Mutating a minibinder against an ASCH domain

The binder covered a target surface with a small hydrophobic patch, formed by a tryptophan and a leucine, amid polar loops and positively charged side chains. The target was an ASCH domain-containing protein from Bacillota, and the binder was 66 residues long. Nothing was tested at the bench, so all structures and changes in binding are model predictions.

Target sequence: MKCLTIMEPYATLIALGNKRIETRSWKTSFRGRIAIHASKNINKASKEDCLIAEYLTILQPDYIQLAKDKKTVYNFDFGKVVAYADLVDCVQMKVLTDEHAVLSNGLKVEGDELLFGNFEPGRYAWILENVEKVEAAGEVVKGRLGLWNLEV

Starting binder: RRFSRKGAKEYVREFKKKYGKNPDFFDQLGLDNLDEVVDQFEDIDDLIAALKEALEDYADVDDDDQ

Predicted complex (target, then binder):
Amino acid sequence: MKCLTIMEPYATLIALGNKRIETRSWKTSFRGRIAIHASKNINKASKEDCLIAEYLTILQPDYIQLAKDKKTVYNFDFGKVVAYADLVDCVQMKVLTDEHAVLSNGLKVEGDELLFGNFEPGRYAWILENVEKVEAAGEVVKGRLGLWNLEV
Amino acid sequence: RRFSRKGAKEYVREFKKKYGKNPDFFDQLGLDNLDEVVDQFEDIDDLIAALKEALEDYADVDDDDQ
């Protein structure tokens, strides 16, 4: 099965159904069912995104715990497959304003979706449908570059 | 666009040489099998873009989440 490694919180946002478009600087012609794999690591920019109001509304308390006397807890399924999804299209981003993005297929992206990805023109939107969340986290799996082959 | 598998592997080798002093970074990318890496991409521009994107994403990784 094809697998895409995605940094948190974006992998979890896909699994929960809040993020339906993955954004990348590279494209694929592959279409079909893919596994969504959460990266083992989280970078500083992604931690900052977790604290944005629209993210916190979705991610607290299950994935993010705030405490006034302690560091923020980032309780994601790091290194695990968190969802399966249908990759139904991969299209280039053409226009970005403060309010929306326009894709090469004419699709208009707005609202929280615009906040959950990087829609700069020339990047690629990976359109996902039929997301199935993994309810019982499995084993940690090493991520790989690209759309890699997960042994099932 | 077609590209040489040999040329693509050379690019990945040079990338690993230039940035490869962080073993945790490369372990997360799975660059040990160059044939598998190259076979993930339909053209060299996508391979280069994916490598550069990974470099940006993992340059500021906090391995110890305390």
């Amino acid at each position: 099965m094809k697998c895409l490694t995605i940094m948190e919180p974006y992998a979890t946002l896909i699994a929960l159904g809040n993020k339906r478009i993955e954004t990348r600087s590279w494209k694929t012609s592959f279409r079909g069912r893919i596994a969504i794999h959460a990266s083992k690591n989280i970078n500083k920019a992604s931690k900052e995104d977790c604290l944005i109001a629209e993210y916190l509304t979705i991610l607290q308390p299950d994935y993010i715990q705030l405490a006034k006397d302690k560091k923020t807890v980032y309780n994601f399924d790091f290194g695990k497959v968190v969802a399966y999804a249908d990759l139904v299209d991969c299209v280039q981003m053409k226009v970005l304003t403060d309010e929306h993005a326009v894709l090469s297929n004419g699709l208009k992206v707005e609202g929280d979706e615009l906040l959950f990805g990087n829609f700069e023109p020339g990047r690629y939107a990976w359109i996902l449908e039929n997301v199935e969340k993994v309810e019982a986290a499995g084993e940690v799996v090493k991520g790989r570059l690209g759309l890699w082959n997960l042994e099932v | 666009r077609r590209f040489s598998r040999k040329g693509a592997k050379e690019y990945v080798r040079e990338f690993k040489k230039k940035y490869g002093k962080n073993p945790d970074f490369f372990d997360q990318l799975g660059l040990d099998n160059l044939d598998e890496v190259v076979d993930q991409f339909e053209d060299i521009d996508d391979l280069i873009a994916a490598l550069k994107e990974a470099l940006e994403d993992y340059a500021d990784v906090d391995d110890d989440d305390q």

At the start, binder F41, A50, L31 and L51 gathered around the patch at target W26 and L145. Binder D46, E53, E36 and D62 formed salt bridges with target K27, R123, R144 and K47, respectively. Each round mutated the best design so far, the incumbent.

Round 1. Q28I, G30A and L47M left computed binding about level. In binder helix 2, I28 exchanged a hydrogen bond to target N41 for nonpolar contact. A30 reached target K142, M47 made no lasting contact, and binder D27 lost its salt bridge to that lysine. Gains and losses may have cancelled, and the starting design stayed.

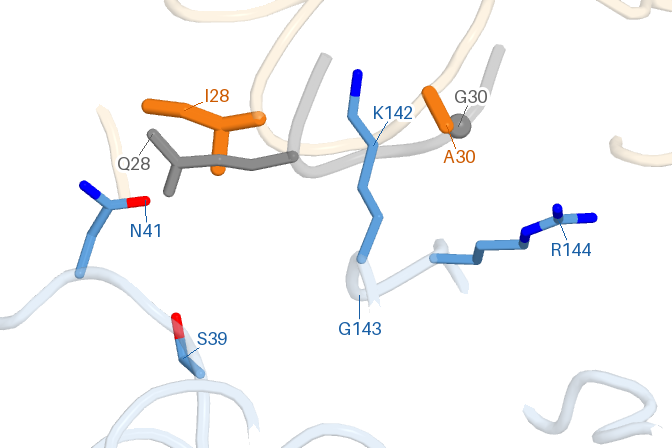
Q28I and G30A near target N41, K142 and G143, with old side chains gray, new ones orange and target residues blue. The close-ups each come from a single predicted structure, whose polar contacts are dashed; the text goes by what most predictions agree on, which may be fewer bonds.

Round 2. With L29K, A54M, D60Y and V61Q, computed binding fell sharply. The model could not place the binder reliably, so the cause was unclear. Binder L29 and D60 had made backbone hydrogen bonds to target L145 and K44, and V61 had touched target N41.

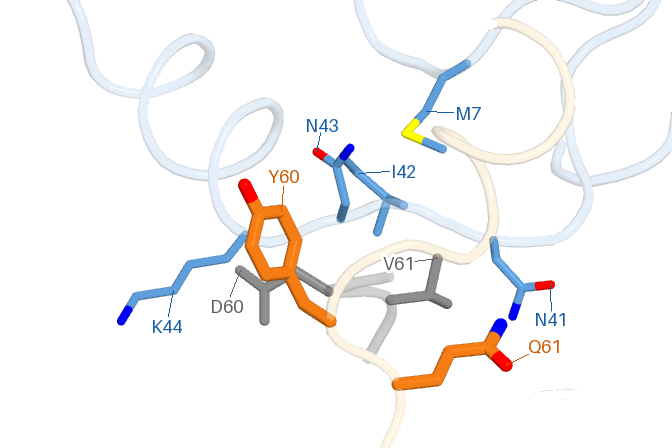
D60Y and V61Q, laid onto the earlier pose, near target N41, N43 and K44.

Round 3. The calculation favored Q28S, G30E, Q40N and D57L. S28 kept the hydrogen bond to target N41, and both S28 and E30 made backbone bonds to target G143. In helix 3, Q40 had only rested against target W148, whereas the shorter N40 bonded to the target L145 backbone and touched G146 through W148. L57 retained a backbone bond to target N43. The closer fit along target residues 143 to 148 plausibly helped, and all four mutations entered the incumbent.

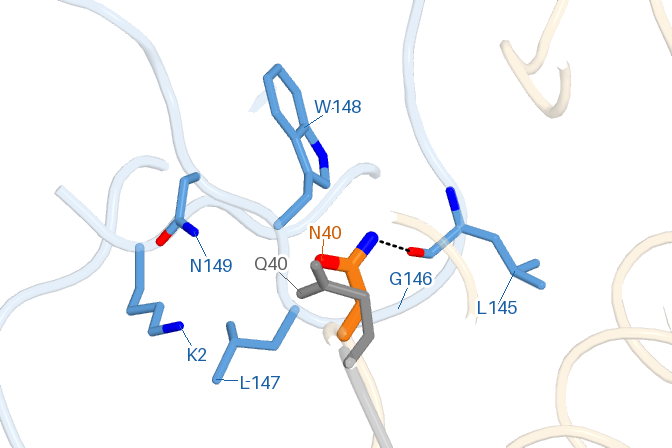
Q40N beside target L145, G146, L147 and W148.

Round 4. E30D, V37N, A49K and V61M sent computed binding down. D30 and K49 preserved the earlier contacts, and M61 extended to target I42 and N43. N37 pressed a polar amide against target L145, perhaps a poor match for a leucine, while binder L29 lost contact with target G143.

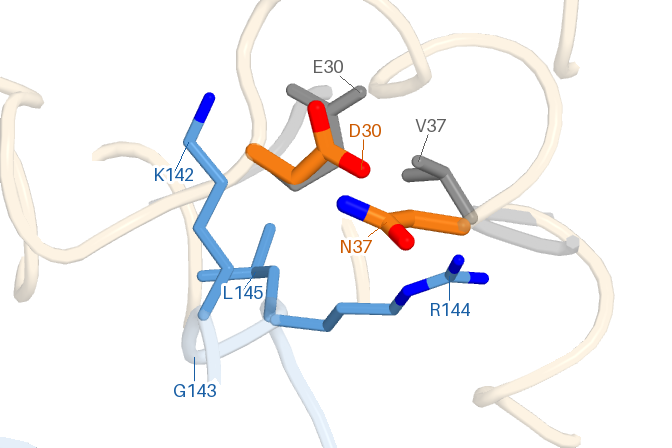
E30D and V37N near target K142, G143, R144 and L145.

Round 5. L47W, V61M and D62L were strongly disfavored by the calculation. W47 still only grazed target L145, and M61 added contact with target N43. In the binder's tail, L62 gave up the aspartate's salt bridge to target K47 and its backbone bond to I42. Removing an acid beside two target lysines was a plausible cost.

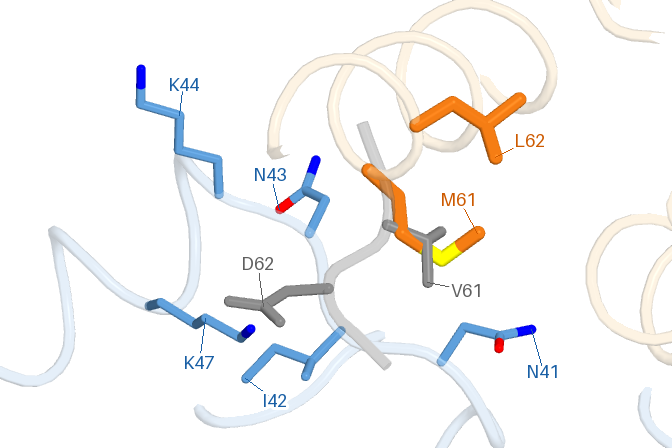
V61M and D62L near target N41, I42, K44 and K47.

Round 6. Computed binding dropped steeply with S28P, F41V and L57Y, and no dependable complex emerged. Proline lacks both the hydroxyl and the backbone NH of S28, which had bonded to target N41 and G143. Valine offers much less surface than F41 had laid against target W26 and L145. Either loss, or the bulkier Y57, could have mattered.

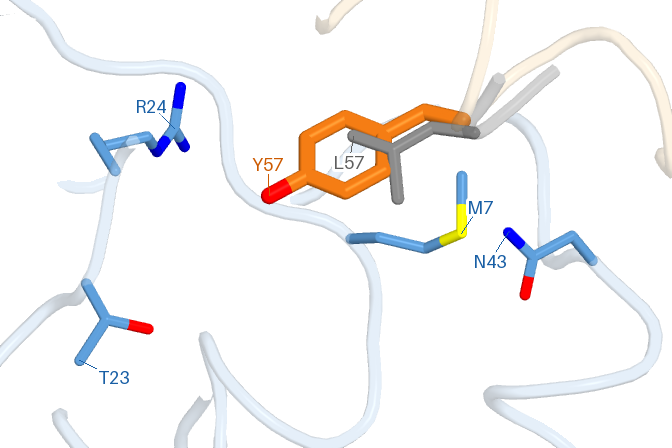
L57Y near target M7, R24 and N43.

Round 7. N40D, D43E, D46N and L57K brought a large fall in computed binding. D40 gained a salt bridge to target R144 but lost the bond to the L145 backbone, and E43 made no stable contact. In helix 4, neutral N46 forfeited the salt bridge to target K27, while K57 put a positive charge near target R24. Both probably suited this basic surface poorly.

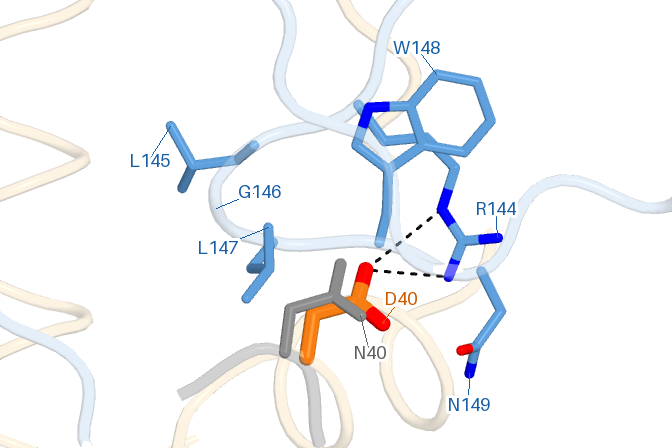
N40D beside target R144, L145, L147 and W148.

Round 8. The calculation weighed heavily against D27Y, A50Y and Q66F. Y27 lost the salt bridge to target K40, while terminal F66 settled against target K40 and N41. Y50 still met target W26 and L145 and added G146, but binder F26 and S28 lost their backbone bonds to target K142 and G143. The large ring may have pushed that segment away.

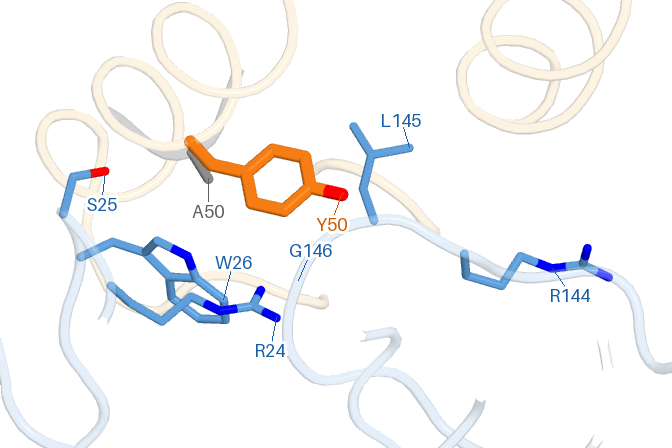
A50Y near target W26, L145 and G146.

Round 9. Computed binding went down with F26V, E53P and Y58H. The binder shifted, and all three positions disengaged. E53 had hydrogen-bonded to target S25 and paired with R123, Y58 had bonded to target S39, and F26 had held target K142 through its backbone. Proline could not replace the glutamate's interactions and may also have bent helix 4.

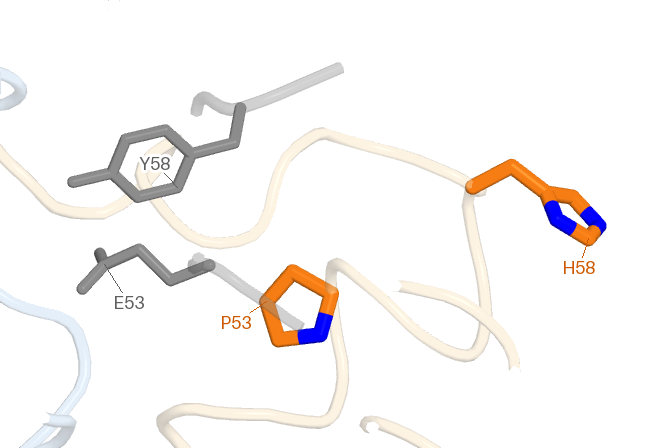
E53P and Y58H, with the old binder laid onto the new pose and no target residue close enough to draw.

Round 10. D24E, D46L and D60K lowered computed binding greatly, leaving the binder's placement uncertain. D24 had been peripheral, but L46 removed the acid paired with target K27, and K60 reversed a charge beside target K44. Poorer charge matching was a reasonable, unproven explanation.

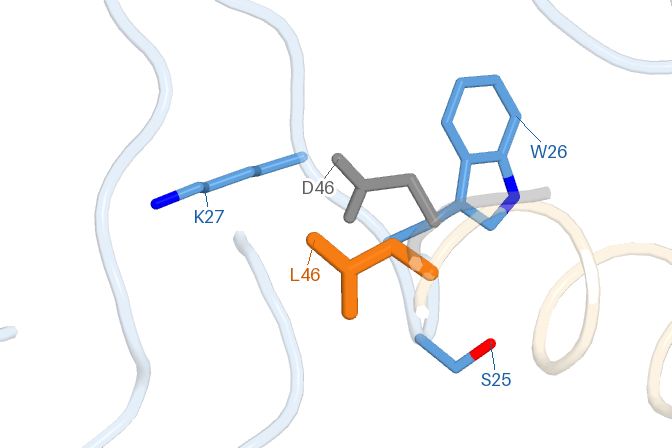
D46L near target S25, W26 and K27.

Round 11. With P23K, L31I and V61L, computed binding went up. Position 23 remained off the interface, and I31 touched target L145 less than leucine had. L61 reached target N43 as well as N41, and binder Y58 gained contact with target S39. These small changes did not clearly explain the gain, especially as methionine at 61 had also reached N43. All three mutations were carried forward.

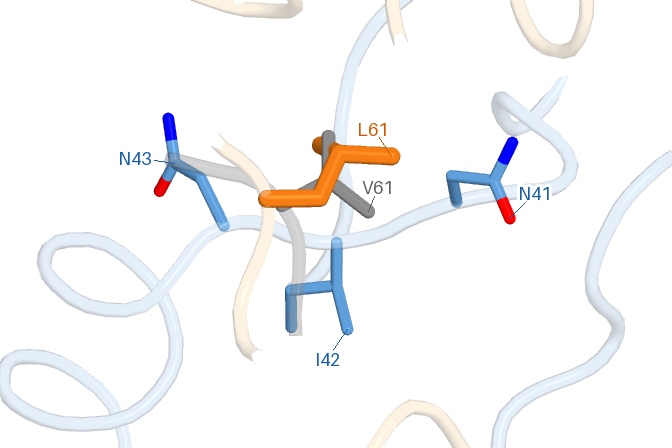
V61L beside target N41, I42 and N43.

Round 12. E42D, A49P and A59G were favored by the calculation. The shorter D42 kept its hydrogen bonds to target S29 but dropped one to T28. P49 held target S25 as alanine had, and G59 stayed clear of the target. Binder N40 gained a backbone bond to target L147, so the benefit may have come from a subtle reseating. This design became the incumbent.

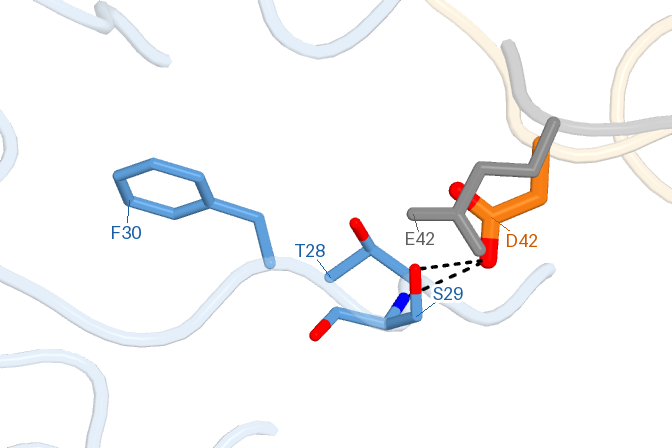
E42D beside target T28, S29 and F30.

Round 13. D27F, L29E, F41I and L57A cut computed binding severely. F27 found no partner, and A57 kept the backbone bond to target N43. E29 lost the leucine's contacts with target G143 and R144, while I41 retained target W26 but not L145 or G146. Thinner nonpolar coverage of this region probably contributed.

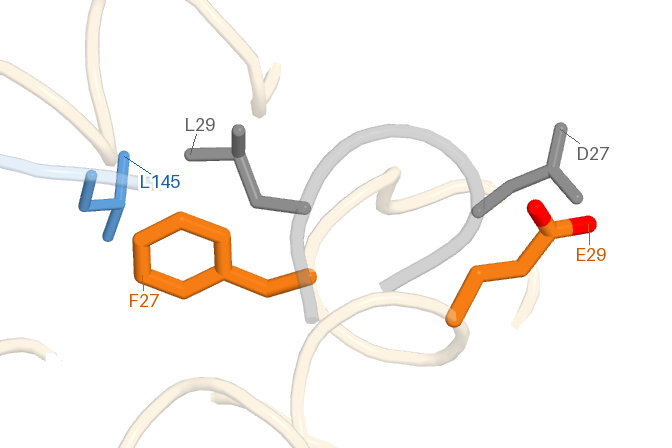
L29E and D27F near target L145, with the old binder laid onto the new pose.

Round 14. A steep decline in computed binding followed S28A, D42E and D46N. A28 could no longer hydrogen-bond to target N41, and E42 left target T28 and S29 for a salt bridge with K2. N46 again lost the salt bridge to target K27. Glutamate at 42 had served in earlier incumbents, so it seemed unlikely to be the whole explanation.

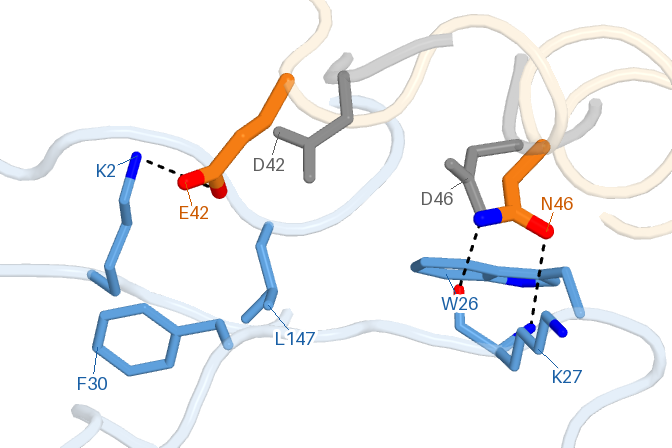
D42E and D46N near target K2, W26 and K27, with the old binder laid onto the new pose.

Round 15. L29E, A50K and D65I were heavily disfavored, and the model found no trustworthy arrangement. D65 had only brushed target K71. The other two mutations put charges where nonpolar side chains had met target G143, R144 and W26, and burying those charges could have been costly.

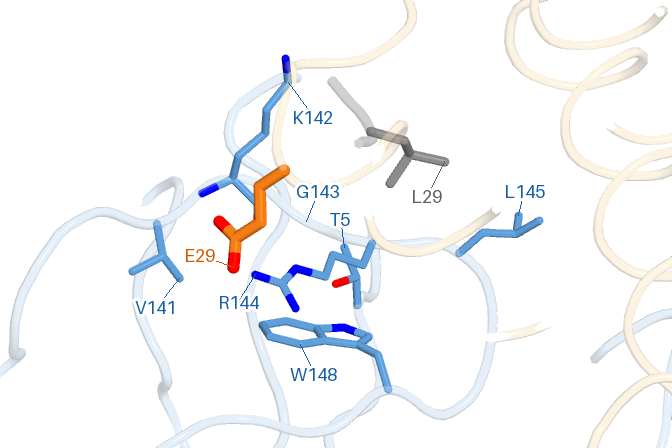
L29E, laid onto the earlier pose, near target G143, R144 and L145.

Round 16. Computed binding went far down with D27Y, N40G and A50I. Y27 leaned on target K40 and K142, and I50 extended from target W26 to L145 and G146. G40, however, lost all of the asparagine's contacts with target L145 through W148. That loss, perhaps with crowding at position 50, offered a likely explanation.

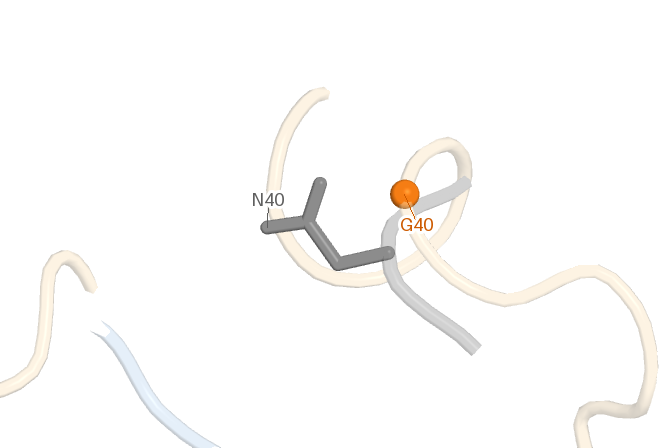
N40G, with the old binder laid onto the new pose and no target residue close enough to draw.

Round 17. F26L, N40T, P49K and D65R reduced computed binding. L26 and K49 preserved their backbone bonds to target K142 and S25, and R65 gained contacts with target K40, Y74 and F78. T40 kept only a bond to the target L147 backbone, suggesting that the tail's new contacts did not make up for a weaker hold at position 40.

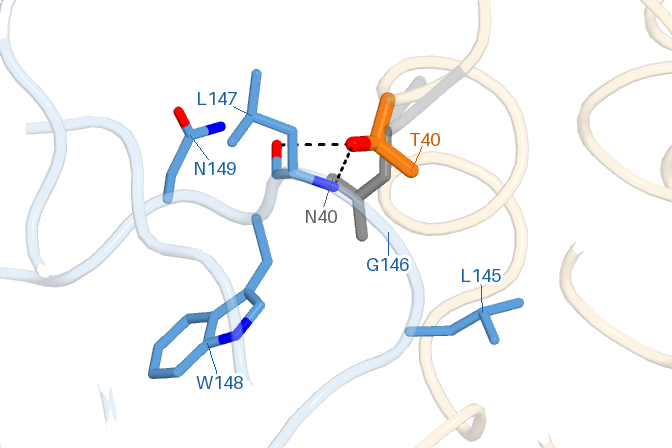
N40T beside target L145, G146, L147 and W148.

The best design came from round 12 and combined the mutations of rounds 3, 11 and 12. Its computed binding was far above that of the start, and its interface was modelled with confidence.

Final binder: RRFSRKGAKEYVREFKKKYGKNKDFFDSLEIDNLDEVVDNFDDIDDLIPALKEALELYGDLDDDDQ

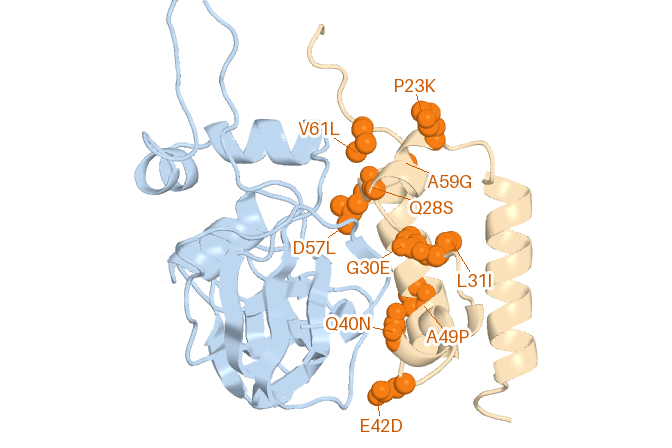
The final complex, with the target pale blue, the binder pale orange and side chains that differ from the start as orange spheres.

Because mutations always came in groups, the preferences at single positions remained inferences. At the center, the predictions favored nonpolar cover for target W26 and G143 through G146, from an aromatic F41, a small A50, and aliphatic L29, I31 and L51 on the binder. They favored short polar side chains nearby: N40 along target L145 through W148, S28 at target N41, and D42 at target S29. Binder Y58 and L61 covered target M7, S39, N41 and N43.

Around the rim, the predictions favored acids, with binder D46 facing target K27, E53 facing R123, E30 and E36 facing R144, and D62 facing K47. They disfavored designs that removed the acid at binder position 46, 53 or 62, charged position 29, enlarged position 50, shrank F41, replaced N40, or set a lysine beside target R24 or K44.